The target is a DUF503 domain-containing protein from unclassified Candidatus Aminicenantes.

Target sequence: MVIGLLLLDLHLPYARSLKDKRRELNRIRDRVRKKFNAAYAELDFQETWQRSRIGIVTLNNQRSMVEAQLQAVLRDVEQSFNGETVVADLLYY

Starting nanobody, numbered sequentially along the chain: DVQLQASGGGSVQAGGSLRLSCVASQNIADFRGLGWYRQVPGSQRERVALIFDGSTIYAGSVEGRFTISRDNAKNSIYLQMNNLKPEDSAVYYCRANSDNFYWGQGTQVTVSS

This is the structural model for those sequences.
């Protein structure tokens, strides 16, 4: 059993309210939940409208499958998120 | 805080090669992840190549053309860029996996068609 964690720092320089941030984060959450076998959470900066840290977690039998899944999530976020995506960490257990 | 200084940029014709270097102020062996990002004026920074625990992750647009490496003895990471294209023109930044928001100055790469 392998558990993978992808930590992303998201920067929303265009956000002018927490409502703007929530809209973008909800779009990411819904895409991740719909397209991938993965869980999503906002982990920090809930009160900050131009920044968020999110966590994506998945598990599988083999490390290579977990790696592929997290890379696919990362690419999807990078392609769909209207903002800057930075990989804060990538961990396997 | 770690400070990372990128260098090695320049102007090159399409199809050419460049090697970027990034020297850290701290021992890079202490960091789980290191990498390169790039930014075209008016656009967001995008991921180019990362190393986390020895595994490498490339953006699709550079896979097969770029190679990231690390040299802990020289406290440096490198980006070998081959078969360069005009769309690779950008400011390139290196980064450690730390909770800092300062990108510092990058190194300019300009690829002429």
């Amino acid at each position: 059993m392998v558990i993978g964690l992808l930590l992303l720092d998201l920067h929303l320089p265009y956000a002018r309210s927490l409502k703007d941030k929530r809209r973008e984060l909800n779009r990411i959450r819904d895409r991740v939940r719909k397209k991938f076998n993965a869980a999503y959470a906002e982990l920090d900066f809930q009160e900050t409208w131009q920044r968020s840290r999110i966590g994506i977690v998945t598990l599988n039998n083999q490390r290579s499958m977990v790696e592929a899944q997290l890379q696919a999530v990362l690419r999807d976020v990078e392609q769909s998120f209207n903002g800057e995506t930075v990989v804060a960490d990538l961990l396997y257990y | 805080d770690v400070q990372l200084q990128a260098s090695g940029g320049g102007s090159v014709q399409a199809g050419g090669s460049l090697r970027l270097s990034c020297v850290a102020s701290q021992n890079i062996a202490d960091f789980r992840g290191l990498g390169w990002y790039r930014q075209v004026p008016g656009s967001q920074r995008e991921r180019v190549a990362l190393i986390f625990d020895g595994s490498t992750i490339y953006a699709g647009s550079v896979e097969g053309r770029f190679t990231i490496s690390r040299d802990n003895a020289k406290n440096s990471i490198y980006l070998q860029m081959n078969n360069l294209k005009p769309e690779d023109s950008a400011v390139y930044y290196c980064r450690a996996n730390s909770d800092n928001f300062y990108w510092g100055q990058g190194t300019q790469v300009t690829v002429s068609s």

Every structure and outcome here reflects a computational model's view of the interface, not a laboratory measurement.

## Step 1: L50T+F52I+N97E

L50T+F52I+N97E comes out far behind the starting design in the prediction. The binder's Leu50 and Phe52, in CDR2, originally cover target Val87, with Phe52 also reaching Asp89 and Leu90. The variant cannot be placed reliably. Reduced hydrophobic cover could be responsible, as could a new CDR3 carboxylate near target Asp89, but the effects cannot be separated.

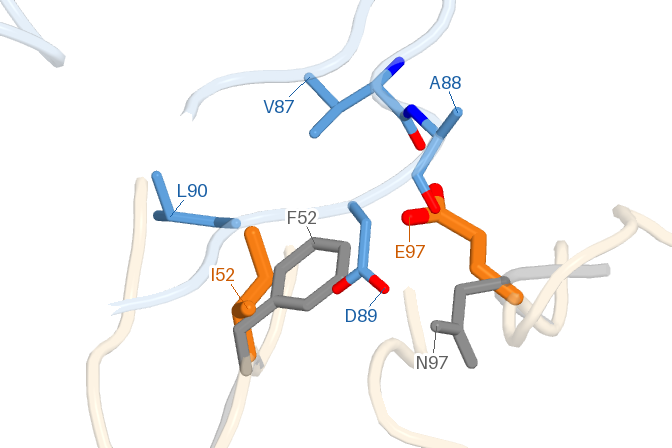
F52I and N97E overlaid on the earlier pose, with old side chains gray, new ones orange, and target Val87 through Leu90 blue. Throughout, dashed lines are the polar contacts of just the one model drawn; a bond that most other predictions lack is treated as absent in the text.

## Step 2: S55D

S55D, in CDR2, is predicted to be very harmful. The binder's Ser55 only grazes target Glu67, and with aspartate the model finds no convincing arrangement. Repulsion between neighboring carboxylates is a plausible cause.

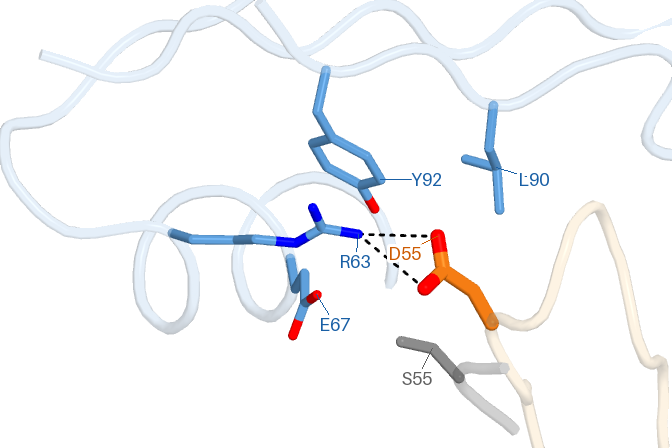
S55D near target Arg63, Glu67, Leu90 and Tyr92.

## Step 3: D99R

D99R, in CDR3, outperforms the starting design in silico and is kept. The binder's Asp99 forms a salt bridge with target Arg53 but lies close to target Asp9, whereas Arg99 merely brushes Arg53. Nearby, binder Phe101 moves onto target Val87 and Ala88, and binder Arg95 gains a hydrogen bond to the Val87 backbone. Relief of repulsion from Asp9, together with this rearrangement, may outweigh the lost salt bridge.

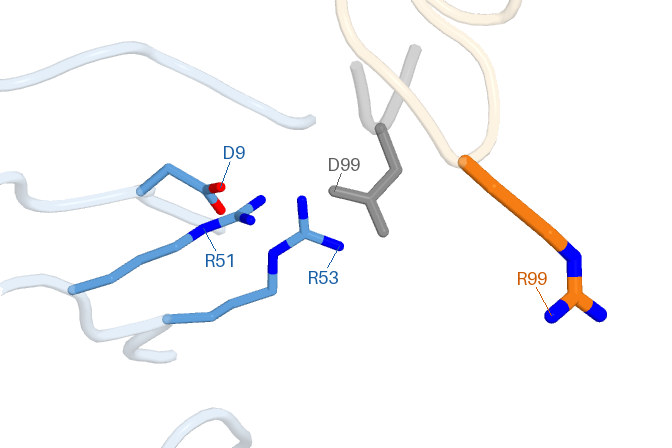
D99R near target Asp9, Arg51 and Arg53.

## Step 4: N97S

N97S falls far behind the best design so far in the prediction. The binder's Asn97 hydrogen-bonds to the backbone of target Ala88, while the serine variant yields no dependable pose. In this CDR3 setting, the shorter side chain may struggle to reach that backbone.

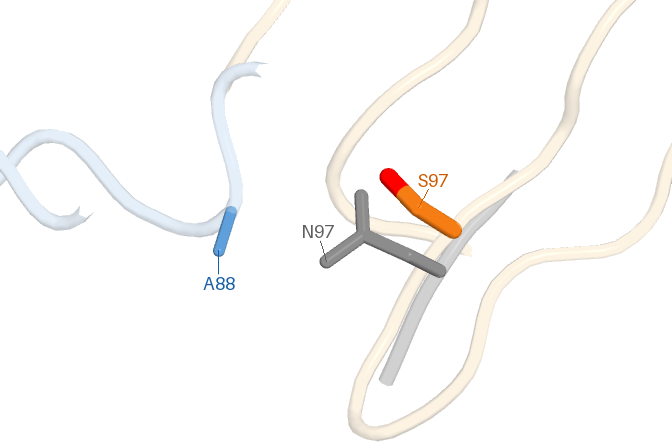
N97S beside target Ala88.

## Step 5: D53G

D53G, in CDR2, is predicted to be helpful and is carried forward. The binder's Asp53 makes only glancing contact with target Leu90, and glycine has no consistent partner, so contacts do not explain the gain. Removing a charge from beside a hydrophobic residue, or letting the loop turn more easily, might contribute.

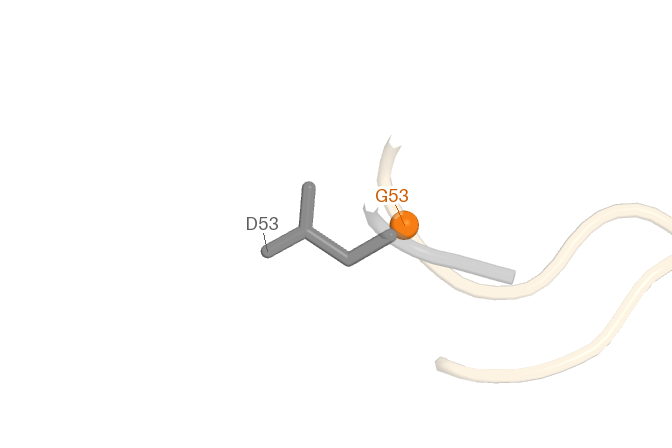
D53G, with no target residue close enough to be drawn.

## Step 6: F52W

With F52W, the design underperforms by a wide margin in silico. Tryptophan covers the same target stretch as the binder's Phe52, Val87 through Leu90, and adds a hydrogen bond to the Leu90 backbone, while binder Arg32 loses its own bond there. The larger ring may displace a useful neighbor, although new bonds to the target's Glu67 and Arg75 make the size of the setback hard to explain.

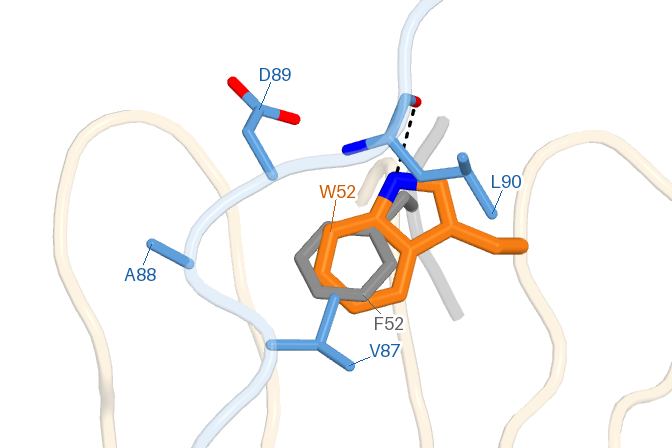
F52W against target Val87, Ala88, Asp89 and Leu90.

## Step 7: G33V

G33V, in CDR1, comes out level in the prediction and is not adopted at this step. Where the binder's glycine has no stable contact, valine rests against target Val87, Asp89 and Leu90. The pose shifts, however, and binder Arg32, Arg47 and Phe52 each give up some packing, which may cancel the benefit.

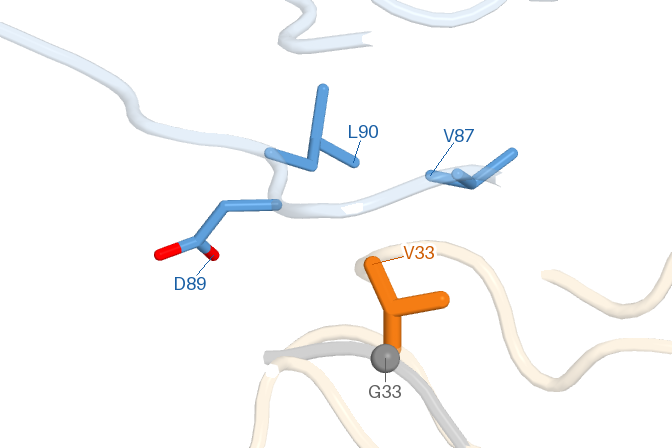
G33V near target Val87, Asp89 and Leu90, with the old binder overlaid on the new pose.

## Step 8: L50H+F52L+I57M

The CDR2 combination L50H+F52L+I57M is predicted to be strongly harmful. In a shifted pose, binder His50 still meets target Val87, but Leu52 retains only target Leu90, and Met57 keeps target Gln71 while trading Leu90 for Leu74. CDR3 also loses contacts with the target's Val86 to Ala88 segment. Thinner coverage of this strand is a possible cause, though no single substitution can be blamed.

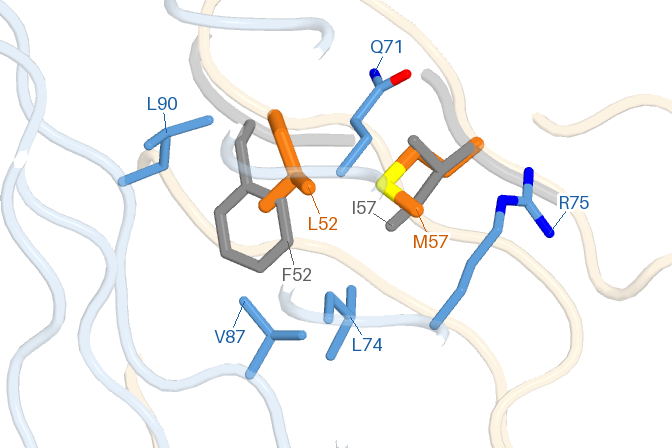
F52L and I57M near target Gln71, Leu74, Val87 and Leu90, with the old binder overlaid on the new pose.

## Step 9: G33V+N97S+F101G

G33V+N97S+F101G comes out ahead in the prediction and becomes the best design so far. Binder Val33 lies against target Val87 and Asp89, and Ser97 preserves the asparagine's hydrogen bond to the target's Ala88 backbone. In CDR3, Gly101 gives up the phenylalanine's contacts with target Asp9 and Val86 through Ala88, and the pose shifts.

Alone, G33V is neutral and N97S very harmful in the prediction, so context matters. Removing the ring may let CDR3 settle where serine can reach the strand, but F101G is not tested by itself.

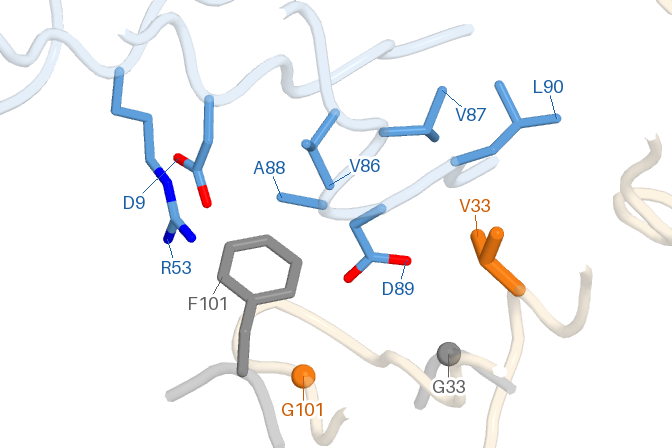
F101G and G33V near target Asp9, Arg53 and Val86 through Leu90.

## Step 10: S97F

S97F underperforms severely in silico. Phenylalanine leans on target Ala88 and Asp89, but its side chain cannot replace the serine's hydrogen bond. The backbone of binder Arg99 also loses its bonds to target Arg53, Ala88 and Asp89, suggesting that the bulky ring props the loop away from the strand.

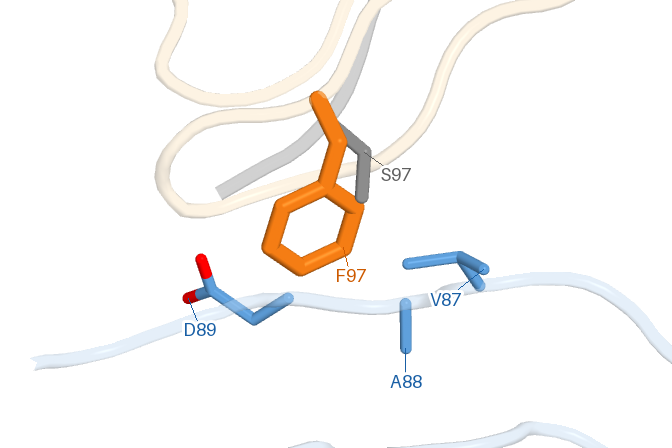
S97F beside target Val87, Ala88 and Asp89.

## Step 11: R95H

R95H, in CDR3, is predicted to be harmless, but it brings no gain and is not kept. The binder's Arg95 rests on target Val86, whereas histidine only skims Val86 and Val87, and binder Ser97 picks up packing against target Ala88. Neither the arginine's length nor its charge appears essential.

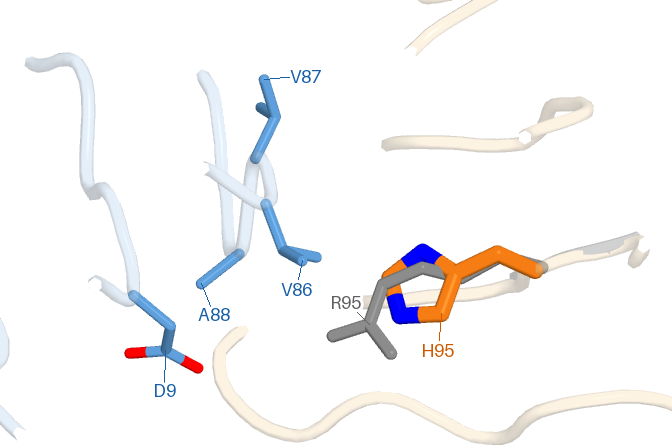
R95H near target Asp9, Val86, Val87 and Ala88.

## Step 12: R32L

R32L, in CDR1, leaves the design far behind in the prediction. The binder's Arg32 lies along target Asp89 and Leu91 and forms a salt bridge with Asp89. Leucine, shorter and uncharged, hardly reaches them, and binder Arg99 loses backbone bonds as well. The ion pair probably helps anchor the binder at this end of the strand.

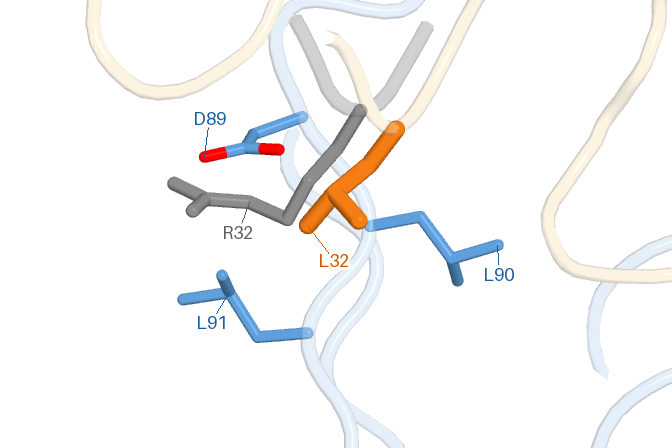
R32L near target Asp89, Leu90 and Leu91.

## Step 13: F52L+G53R+R95P

F52L+G53R+R95P greatly underperforms the best design so far in silico. Binder Leu52 keeps target Leu90 but loses Gln71, and neither the new arginine nor the proline finds a lasting partner. The pose shifts, and CDR1 loses packing against the strand. Proline, which restricts the backbone and lacks an amide hydrogen, may distort the base of CDR3, but its effect is not isolated.

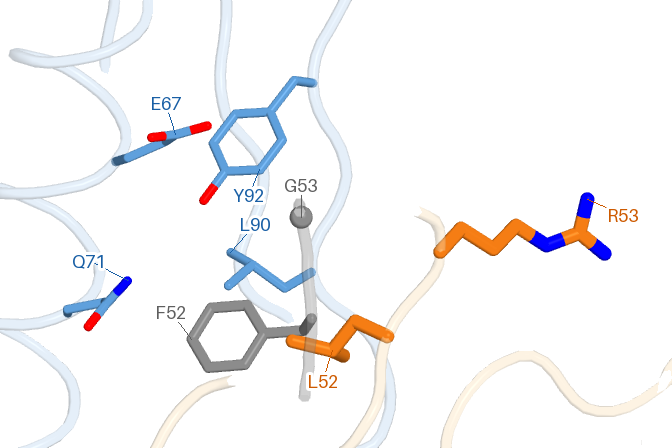
F52L and G53R near target Glu67, Gln71, Leu90 and Tyr92.

## Step 14: F52S

F52S performs about as well in silico as the best design so far, which keeps its phenylalanine. Serine still touches target Leu90 but not Gln71, and binder Ile57 loses contact with target Arg75. The ring seems dispensable in this pose, perhaps because binder Val33 now covers target Val87 and Asp89.

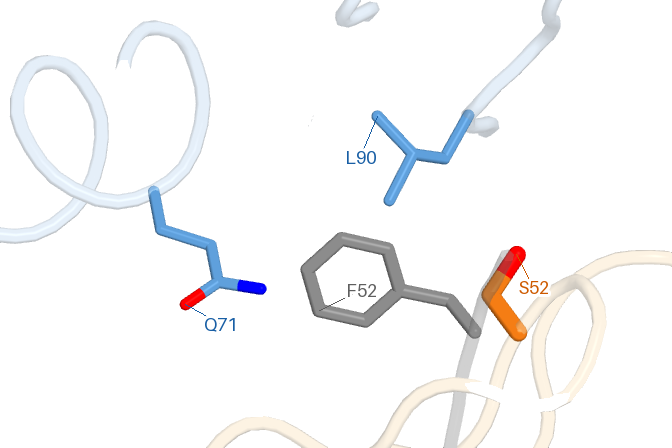
F52S beside target Gln71 and Leu90.

## Step 15: R95N

The prediction rates R95N as harmless but no better, so the binder's Arg95 stays. Asparagine gives up the packing on target Val86 and only grazes Val87, while binder Ser97 again gains packing on target Ala88. As with histidine, the result suggests that this side chain contributes little.

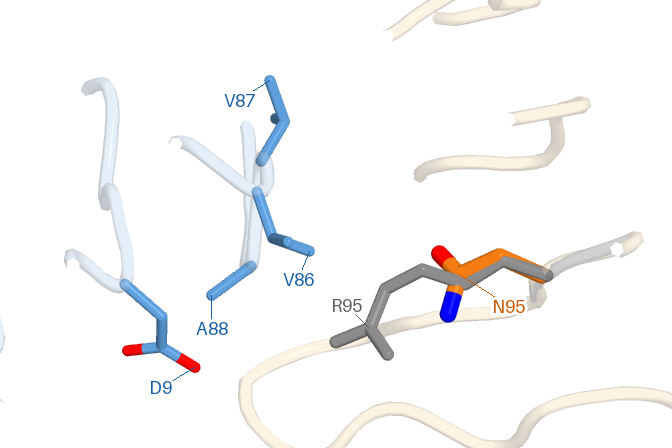
R95N near target Asp9, Val86, Val87 and Ala88.

## Step 16: R99L

R99L comes out roughly even in the prediction and is not carried forward. Leucine preserves the hydrogen bonds from the binder's backbone to target Arg53, Ala88 and Asp89. Position 99 thus appears to act through its main chain, and the earlier gain from D99R may owe more to removing aspartate than to adding a positive charge.

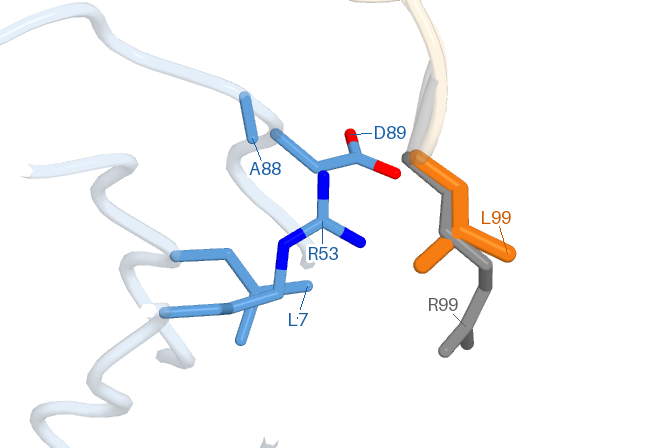
R99L near target Leu7, Arg53, Ala88 and Asp89.

## Step 17: S97N

The reversion S97N is predicted to be harmful. Asparagine hydrogen-bonds to target Asp89 instead of the Ala88 backbone, and binder Arg99 loses its main-chain pairing with Ala88. The preference of step 4 is reversed, possibly because the repositioned loop leaves room only for the shorter side chain to bond there.

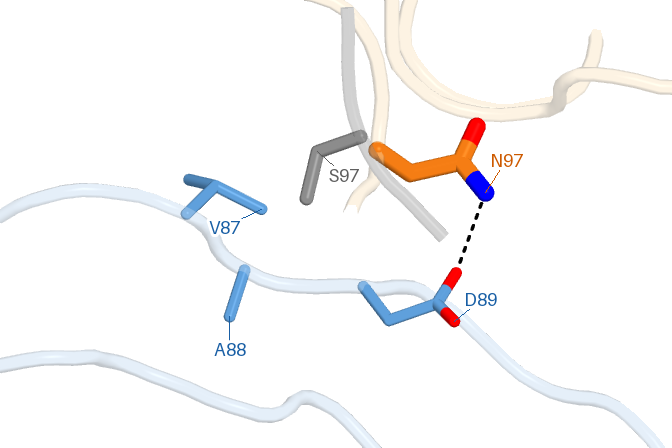
S97N beside target Val87, Ala88 and Asp89.

## What the predictions favor

The best design overall comes from step 9 and carries G33V+D53G+N97S+D99R+F101G. It comes out far ahead of the starting design in the prediction, with a confidently modelled interface.

Final sequence: DVQLQASGGGSVQAGGSLRLSCVASQNIADFRVLGWYRQVPGSQRERVALIFGGSTIYAGSVEGRFTISRDNAKNSIYLQMNNLKPEDSAVYYCRASSRNGYWGQGTQVTVSS

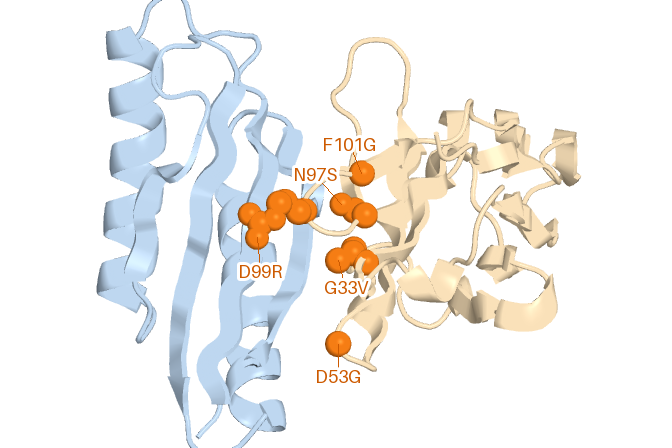
The final complex, with the target pale blue, the binder pale orange and side chains that differ from the start as orange spheres.

The predictions favor a binder that follows the target's strand from Glu84 to Leu91, bonding to its backbone and covering its hydrophobic side chains. On the binder, this calls for arginine at 32 to pair with target Asp89, a small polar residue at 97 to bond to the target's Ala88 backbone, and a main chain at 99 close enough to pair with the strand. Serine is preferred at 97 in the company of Val33 and Gly101, and asparagine in the earlier setting without them.

The binder's framework supplies further contacts, untested by substitution: Tyr37 and Trp103 cover target Val86, while Arg45 and Arg47 form salt bridges with target Glu84 and Glu78, respectively. In the final pose, the binder tolerates serine at 52, histidine or asparagine at 95, and leucine at 99.

The predictions disfavor aspartate at binder positions 53, 55 and 99, leucine at 32, phenylalanine at 97 and, in the earlier pose, tryptophan at 52. Added bulk tends to fare poorly when it costs existing hydrogen bonds to the strand, and a substitution is worth reassessing whenever the pose changes.